# Reading a minibinder's interface with ThsB, edit by edit

The target is the Thoeris protein ThsB TIR-like domain-containing protein from Gammaproteobacteria.

Target sequence, possibly one domain of the protein: MNIFVSYTTRDDNVDKTLLESISEIVSLYGHCYIDLLHNTEKDKQRHVEFMLSQANLLILIASNSIFTSKWVQWELSEAKRCCIPIIIVDAKSDMSNILKNLKSILTSNSYLSS

Starting minibinder sequence: MSIYLLLFKNYQLLIIFQHIDDEKYQVLYFSNDKGGKVSTGTYSKSKAEKVKNEVEKDIKNPDEDLLTKEFKSKKEFDKKFEKIEKILKE

Predicted complex (target, then binder):
């Protein structure tokens, strides 16, 4: 299962430390892609397009400024076009609460149940 | 799948409708307003269509993948969000 994580760093609470923790949790369920952590390609946009096209699930890290990002809007539009299911993690709070919300939605989502 | 983005300045409301089966939809919404929330629920097709119809009343996008509506005021934005939540709770 390939899992694409959509996020913005325009909110101070969404930083590399949070994204690394998200990656650790999500990797228990599948192959996690977070662009800031996992994209080492020269053509970064093309790589994001490819990874999104291969995704089976998109996880939206919903922080306060999430929709000021044109990239996030594009990623949602592509998920719709490619029929990729979306789940939303409430990321309007501190890291501990965000990770708790992530764990809760992943354990309760029947799409991810084995 | 249908995705709607309702906006007023920095306030955002995302609504996603995802098919589960013949008669049920997953409806997800996120609001970044103070006191807003993330909600995920499973609803009947009838209820999901009521919410979809309410959202689409204000949208005039002929062919966009992501249907977007910008509101003129916070009051109109809040009123729409309240209507959507009321339908989901009926």
């Amino acid at each position: 299962m390939n899992i694409f994580v959509s996020y913005t760093t325009r909110d101070d609470n969404v930083d590399k430390t949070l994204l690394e923790s998200i990656s650790e949790i999500v990797s228990l369920y599948g192959h996690c892609y977070i662009d800031l952590l996992h994209n080492t390609e020269k053509d970064k946009q093309r790589h994001v397009e490819f990874m999104l096209s291969q995704a089976n699930l998109l996880i939206l890290i919903a922080s306060n400024s999430i929709f000021t990002s044109k990239w996030v809007q594009w990623e949602l539009s592509e998920a719709k076009r490619c029929c990729i299911p979306i789940i939303i993690v409430d990321a309007k709070s501190d890291m501990s609460n965000i990770l708790k919300n992530l764990k809760s939605i992943l354990t309760s989502n029947s799409y991810l149940s084995s | 799948m249908s995705i709607y983005l309702l906006l007023f300045k920095n306030y955002q409301l995302l609504i996603i409708f995802q098919h589960i089966d013949d008669e049920k939809y997953q409806v997800l919404y996120f609001s970044n307003d103070k006191g807003g929330k993330v909600s995920t629920g499973t609803y009947s097709k009838s209820k999901a269509e009521k919410v979809k119809n309410e959202v689409e009343k204000d949208i005039k996008n002929p062919d966009e993948d992501l249907l977007t509506k910008e509101f003129k005021s916070k009051k109109e934005f809040d009123k729409k969000f309240e209507k959507i939540e009321k339908i989901l709770k009926e």

All structures and binding outcomes here are computed predictions, not laboratory measurements.

## Variant 1: Gly14 and Ser28

Here's the takeaway for glycine in place of the binder's Leu14 and serine in place of its Leu28: predicted binding improves. On strand 2, Leu14 rests against target Phe67 and Leu76, whereas glycine only grazes Phe67. On strand 3, serine keeps the contact with target Ile88, which binder Ile16 now reaches and binder Phe30 leaves. These contacts do not readily explain the gain. The variant becomes the parent sequence, the design on which further edits are made.

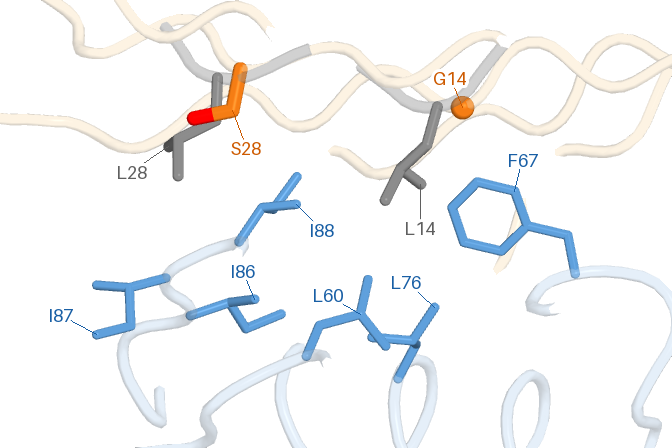
Glycine in place of Leu14 and serine in place of Leu28, with old side chains gray, new ones orange, and target residues, including Phe67, Leu76 and Ile88, blue. Here and below, any dashes link polar atoms that lie close in one sampled model; only those that persist from model to model count as bonds in the text.

## Variant 2: Val18 and Gln65

With valine in place of Gln18 and glutamine in place of Asp65, predicted binding heads sharply downward. In the parent sequence, Gln18 hydrogen-bonds to the backbone of target Ile86, while Asp65 touches target Ser77 and bonds through its backbone to target Lys80. Valine's side chain cannot hydrogen-bond, which may matter, but the variant yields no reliable pose to inspect. Neither edit is kept.

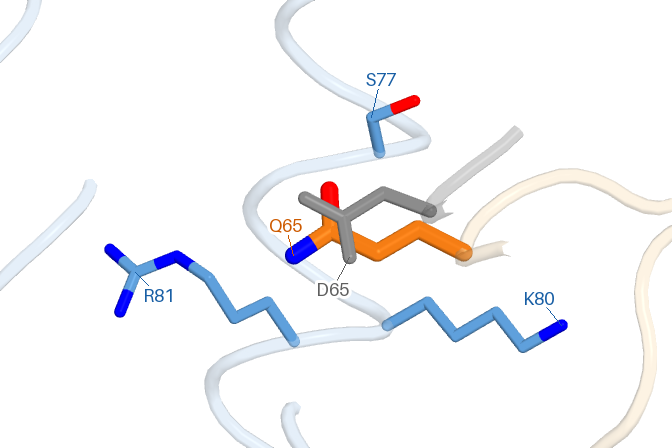
Glutamine in place of Asp65, near target Ser77, Lys80 and Arg81.

## Variant 3: Gly12 and Lys65

Under glycine in place of Gln12 and lysine in place of Asp65, the interface is predicted to become much stronger. Gln12's hydrogen bonds to the backbone of target Asn64 and Phe67 disappear, and Lys65 only brushes target Ser77 and Lys80. Elsewhere, binder Ile3 gains target Lys80, and binder Phe30 trades target Ala62 and Lys92 for Leu60 and Ile88. Removing the glutamine may let the sheet settle better, though neither edit is tested alone. Both enter the parent sequence.

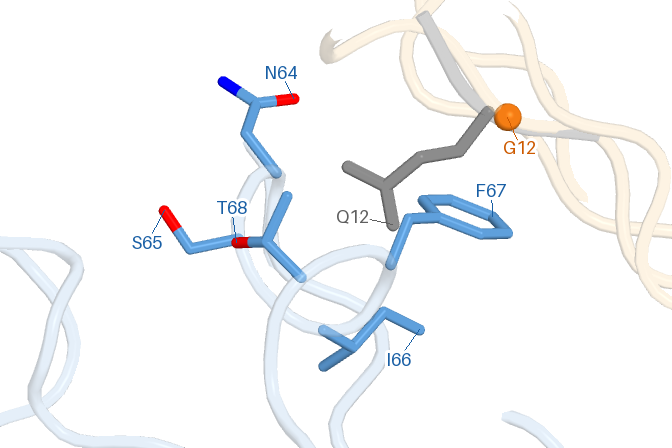
Glycine in place of Gln12, beside target Asn64 and Phe67.

## Variant 4: Leu14 and Asp65

The takeaway for leucine in place of Gly14 and aspartate in place of Lys65 is that predicted binding deteriorates. Leucine regains target Phe67 and Leu76, and aspartate lies against target Ser77 and Arg81. Binder Phe30, however, exchanges target Leu60 and Ile88 for Ala62, Ser63 and Lys92. Losing those large nonpolar partners may outweigh the added contacts. The parent sequence stands.

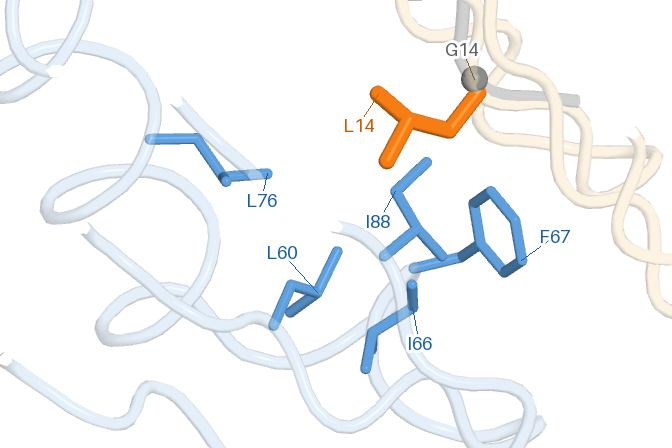
Leucine in place of Gly14, facing target Phe67 and Leu76.

## Variant 5: Ile12 and Asp64

For isoleucine in place of Gly12 and aspartate in place of Glu64, the direction of computed binding is steeply downward. Gly12 sits at the edge of target Phe67, and the backbone of binder Glu64 hydrogen-bonds to target Lys80. A branched side chain might crowd Phe67, but this variant cannot be placed with confidence, so that remains a guess. Both edits are dropped.

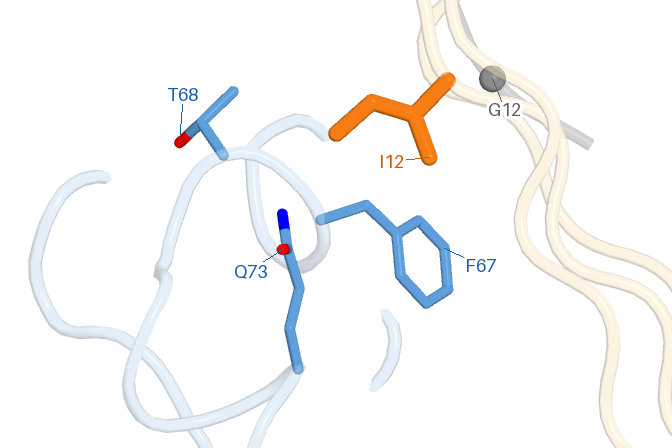
Isoleucine in place of Gly12, near target Phe67, Thr68 and Gln73.

## Variant 6: Met13 and Leu30

With methionine in place of Leu13 and leucine in place of Phe30, the modelled interface becomes much weaker. Leu13 hardly meets the target, whereas Phe30 on strand 3 nestles among target Leu60, Ile66, Phe67 and Ile88. No dependable pose emerges. Losing the broad aromatic ring from that hydrophobic patch seems the likelier cause. The parent sequence is unchanged.

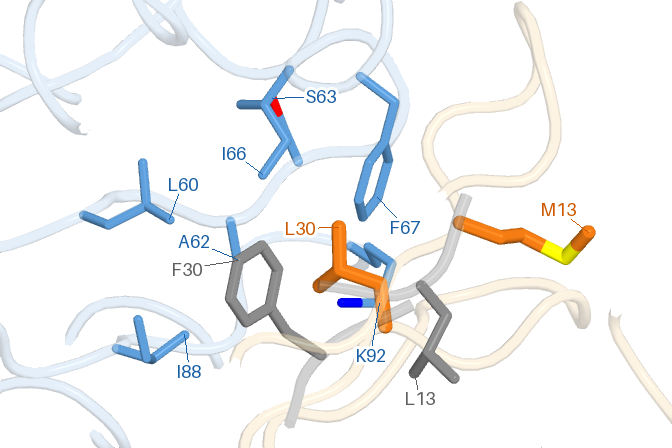
Leucine in place of Phe30 and methionine in place of Leu13, laid onto the parent's pose near target Leu60, Phe67 and Ile88.

## Variant 7: Leu3 and Tyr30

Here's the takeaway for leucine in place of Ile3 and tyrosine in place of Phe30: predicted binding deteriorates greatly. In the parent sequence, Ile3 on strand 1 leans on target Leu76 and Lys80. Both edits look conservative, yet the binder's placement becomes uncertain. Tyrosine's hydroxyl may suit Phe30's nonpolar surroundings poorly, or leucine's different branching may spoil the fit. Neither is retained.

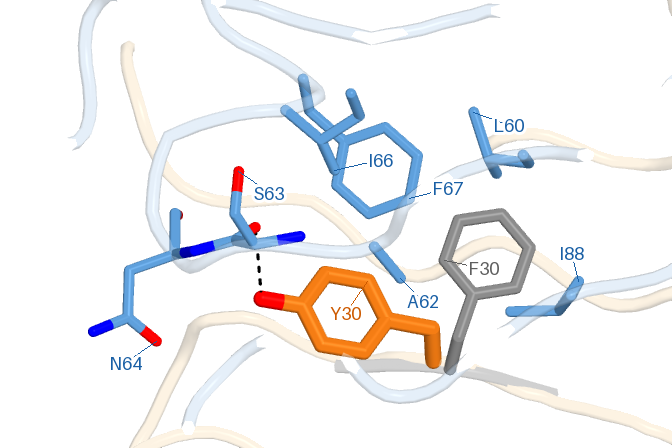
Tyrosine in place of Phe30, among target Leu60, Ile66, Phe67 and Ile88.

## Variant 8: Leu14 and Pro67

With leucine in place of Gly14 and proline in place of Leu67, predicted binding moves upward. Leucine again covers target Phe67 and Leu76, and this time binder Phe30 keeps target Ile88 while exchanging Leu60 for Ala62 and Ser63. Binder Leu67 has no steady contact and proline only skims target Lys80, so any benefit from proline may come from stiffening its loop. Variant 4 shares the leucine edit, which shows that the accompanying edit matters. Leu14 and Pro67 join the parent sequence.

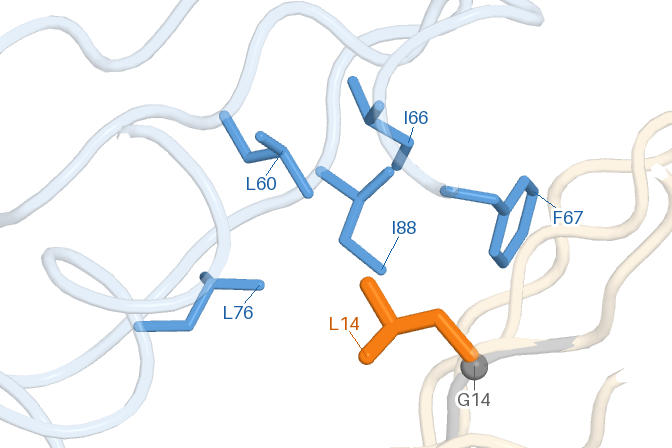
Leucine in place of Gly14, with target Ile66, Phe67 and Leu76.

## Variant 9: Tyr37 and Tyr67

Under tyrosine in place of Lys37 and tyrosine in place of Pro67, the interface is expected to become much weaker. Like the residues they replace, both rings stay peripheral, Tyr37 near target Asp90 and Lys92, and Tyr67 near target Lys80. Binder Leu66 even gains target Leu76 and Ser77, so the contacts leave the drop unexplained. Both edits are discarded.

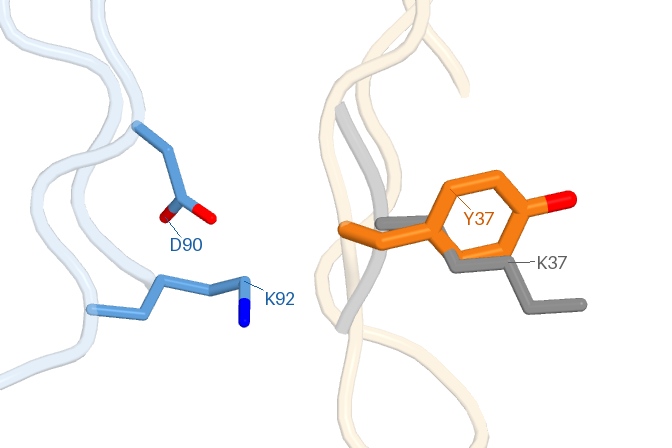
Tyrosine in place of Lys37, near target Asp90 and Lys92.

## Variant 10: Lys5 and Gln28

The takeaway for lysine in place of Leu5 and glutamine in place of Ser28 is that predicted binding holds about steady. Leu5's packing against target Phe67 and Gln73 gives way to a hydrogen bond with Gln73. Glutamine, longer than serine, reaches the backbone of target Ile86 and Ile88 and hydrogen-bonds there. Polar gains may offset lost packing, or both edits may be neutral. The parent sequence keeps Leu5 and Ser28.

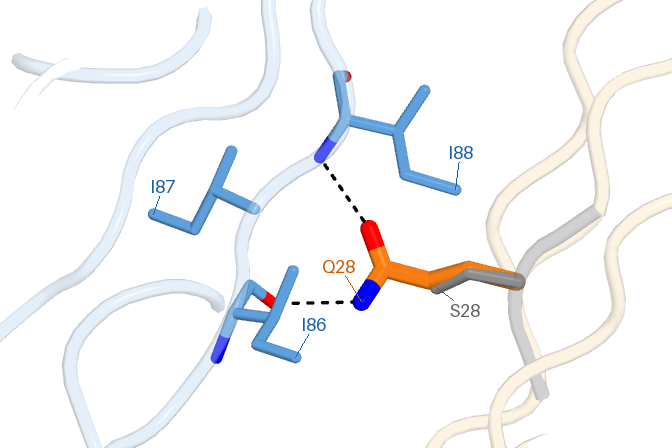
Glutamine in place of Ser28, alongside target Ile86, Ile87 and Ile88.

## Variant 11: Ala14 and Leu16

For alanine in place of Leu14 and leucine in place of Ile16, the direction of modelled binding is downward. Alanine still touches target Phe67 but falls short of Leu76, and binder Leu5 loses target Phe67. Leu16 preserves isoleucine's contacts with target Ile86 and Ile88. Thinner hydrophobic packing may contribute, but variant 1 tolerates glycine at position 14, so the altered shape at 16 could also matter. Neither edit carries forward.

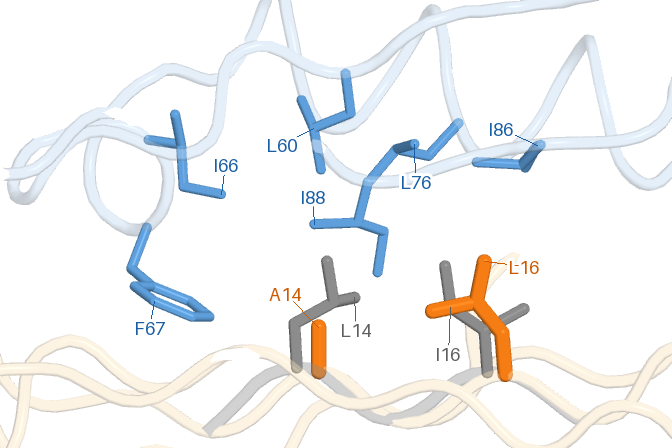
Alanine in place of Leu14 and leucine in place of Ile16, facing target Phe67, Leu76, Ile86 and Ile88.

## Variant 12: Asp3 and Asn5

With aspartate in place of Ile3 and asparagine in place of Leu5, the predicted interface becomes far weaker. Asp3 loses target Leu76 and scarcely reaches Lys80. Asn5 gives up target Phe67 and Gln73 for a hydrogen bond to the backbone of Leu76. Binder Met1 and Lys65 also let go of target Lys80. Short polar side chains probably cover this largely nonpolar surface poorly. The parent sequence stays.

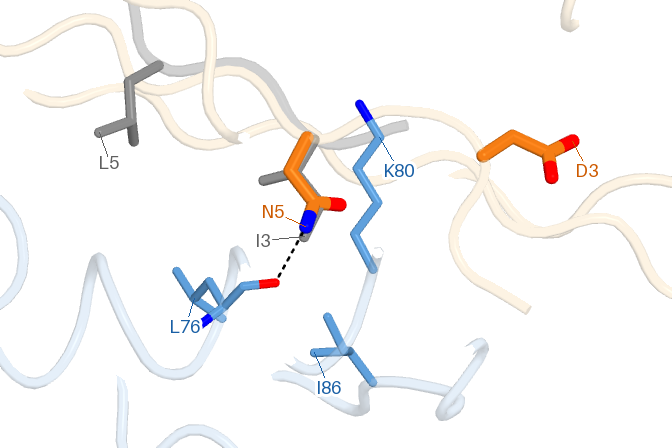
Aspartate in place of Ile3 and asparagine in place of Leu5, near target Leu76, Lys80 and Ile86, with the old binder laid onto the new pose.

## Variant 13: Ile12 and Asp32

Here's the takeaway for isoleucine in place of Gly12 and aspartate in place of Asn32: computed binding deteriorates severely. Isoleucine presses against target Phe67, but binder Leu5, Leu7 and Leu14 lose target Gln73, Phe67 and Leu76, respectively, suggesting that its bulk displaces neighbours. Asn32's hydrogen bond to the backbone of target Asn64 also vanishes, perhaps because aspartate lacks the amide donor. Both edits are set aside.

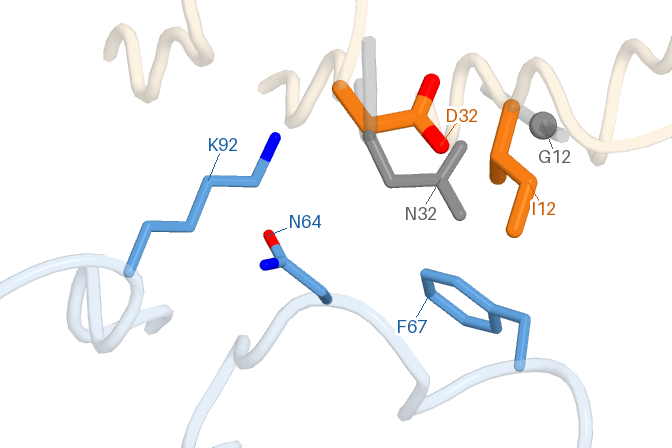
Aspartate in place of Asn32 and isoleucine in place of Gly12, near target Asn64, Phe67 and Lys92.

## Variant 14: Thr12 and Pro32

With threonine in place of Gly12 and proline in place of Asn32, predicted binding turns sharply downward. Threonine, branched like isoleucine, also meets target Phe67, and binder Leu5 and Leu7 lose the same contacts as in variant 13. That repetition supports crowding as an explanation. Proline still touches target Asn64 and adds a backbone hydrogen bond to target Lys92, but forfeits asparagine's bond. The parent sequence remains.

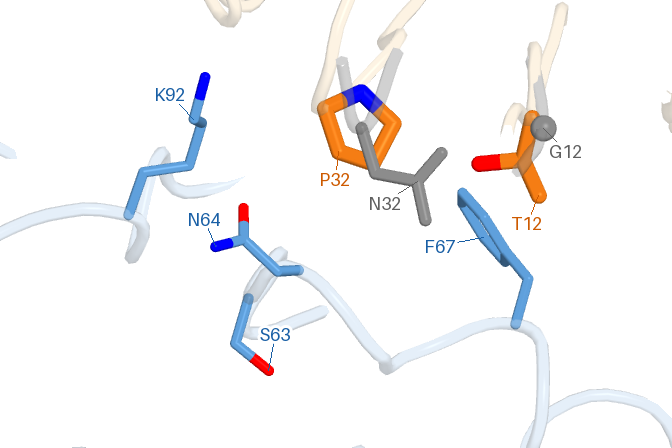
Proline in place of Asn32 and threonine in place of Gly12, with target Asn64, Phe67 and Lys92.

## Variant 15: Glu3 and Val5

Under glutamate in place of Ile3 and valine in place of Leu5, the interface is predicted to become much weaker. Glutamate loses target Leu76 and merely brushes Lys80 and Cys83, while valine makes no lasting contact. The binder shifts, its Met1 leaving target Lys80 and Ile86 and its Glu64 losing the bond to Lys80. As in variant 12, the nearby lysine apparently cannot make an acid at position 3 worthwhile. Neither edit is kept.

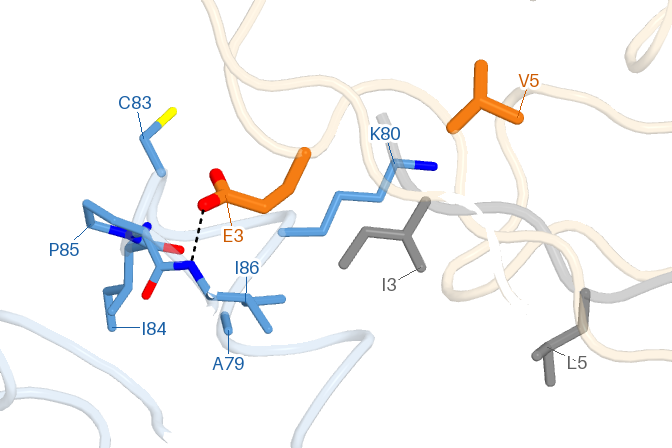
Glutamate in place of Ile3 and valine in place of Leu5, near target Lys80, Cys83 and Ile86, with the old binder laid onto the new pose.

## Variant 16: Val13 and His37

The takeaway for valine in place of Leu13 and histidine in place of Lys37 is that expected binding deteriorates greatly. Position 13 grazes target Phe67 either way, and position 37 swaps a faint contact with target Lys92 for one with Asp90. Farther off, binder Met1 loses target Lys80 and Ile86, and binder Leu5 moves from target Phe67 to Leu76. The effect may be indirect, since the local contacts explain little. The parent sequence stands.

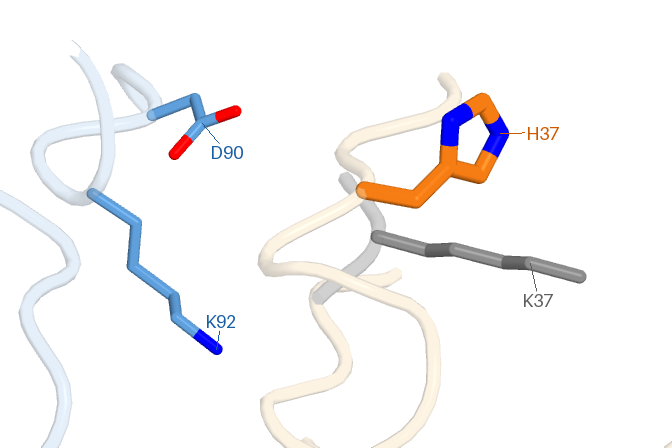
Histidine in place of Lys37, near target Asp90 and Lys92.

## Variant 17: Ser18 and Gly66

For serine in place of Gln18 and glycine in place of Leu66, predicted binding points steeply downward. Serine seems too short for glutamine's hydrogen bond to the backbone of target Ile86, and glycine has no side chain to rest on target Gln73. Binder Lys65 also loses its backbone bond to target Lys80, possibly because glycine loosens the loop. Both edits are dropped.

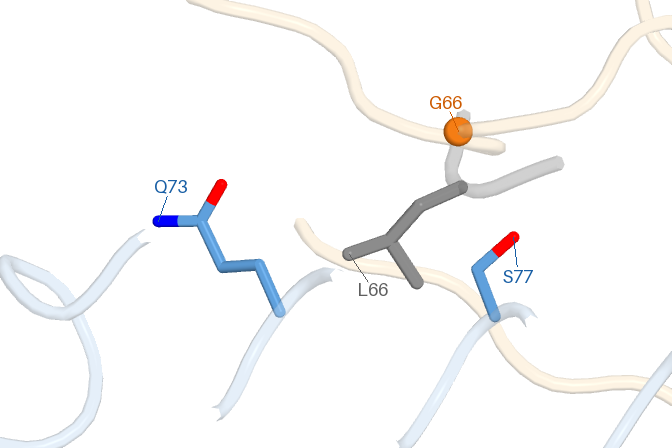
Glycine in place of Leu66, opposite target Gln73 and Ser77.

## Variant 18: Phe14 and Leu32

With phenylalanine in place of Leu14 and leucine in place of Asn32, the computed interface becomes far weaker. Phenylalanine keeps target Phe67 and Leu76 and adds Ile66, while binder Leu5 loses target Gln73. Leu32 still touches target Asn64 and Phe67 but cannot supply asparagine's hydrogen bond. The missing bond, the bulkier ring or both could be responsible. Neither edit is adopted.

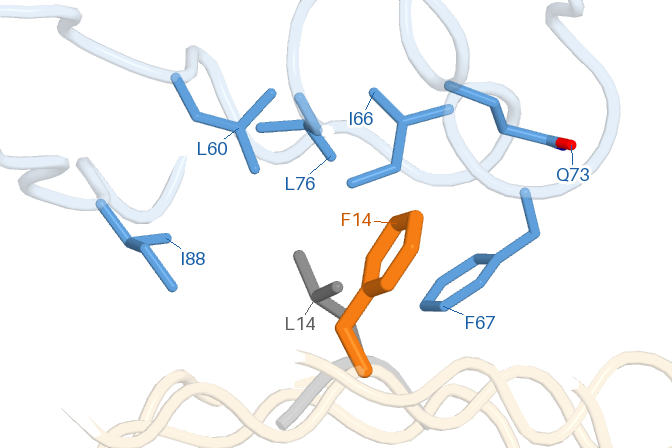
Phenylalanine in place of Leu14, among target Ile66, Phe67 and Leu76.

## The resulting design and the target's preferences

The best design overall is variant 8, predicted to bind far better than the start. It carries Gly12, Ser28, Lys65 and Pro67, with the original Leu14 restored.

Final sequence: MSIYLLLFKNYGLLIIFQHIDDEKYQVSYFSNDKGGKVSTGTYSKSKAEKVKNEVEKDIKNPDEKLPTKEFKSKKEFDKKFEKIEKILKE

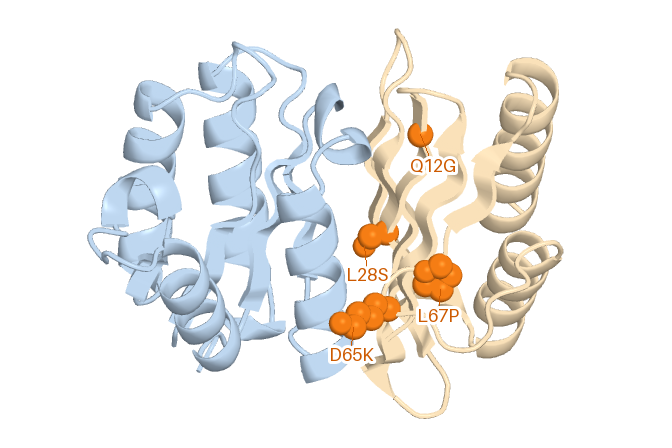
The whole final complex, with the target pale blue, the binder pale orange and side chains that differ from the start as orange spheres.

Because every variant pairs two edits, preferences at single positions are inferences. The predictions favor a hydrophobic sheet face over target Phe67, Leu76, Ile86 and Ile88, built from binder Ile3, Leu5, Leu7, Leu14 and Ile16, with Phe30 as its aromatic anchor. Around that face, they favor amide side chains at binder positions 18 and 32, which hydrogen-bond to the target backbone at Ile86 and Asn64. They also favor glycine at binder position 12, and a loop containing Lys65 and Pro67 that offers backbone bonds to target Lys80 and sets binder Leu66 against target Gln73.

On the binder, the predictions argue against acids at position 3, branched side chains at 12, replacing Phe30, and removing either amide. Even the peripheral Leu13 and Lys37 are safer left alone. Above all, they favor preserving the fit of the whole sheet over adding contacts at any one residue.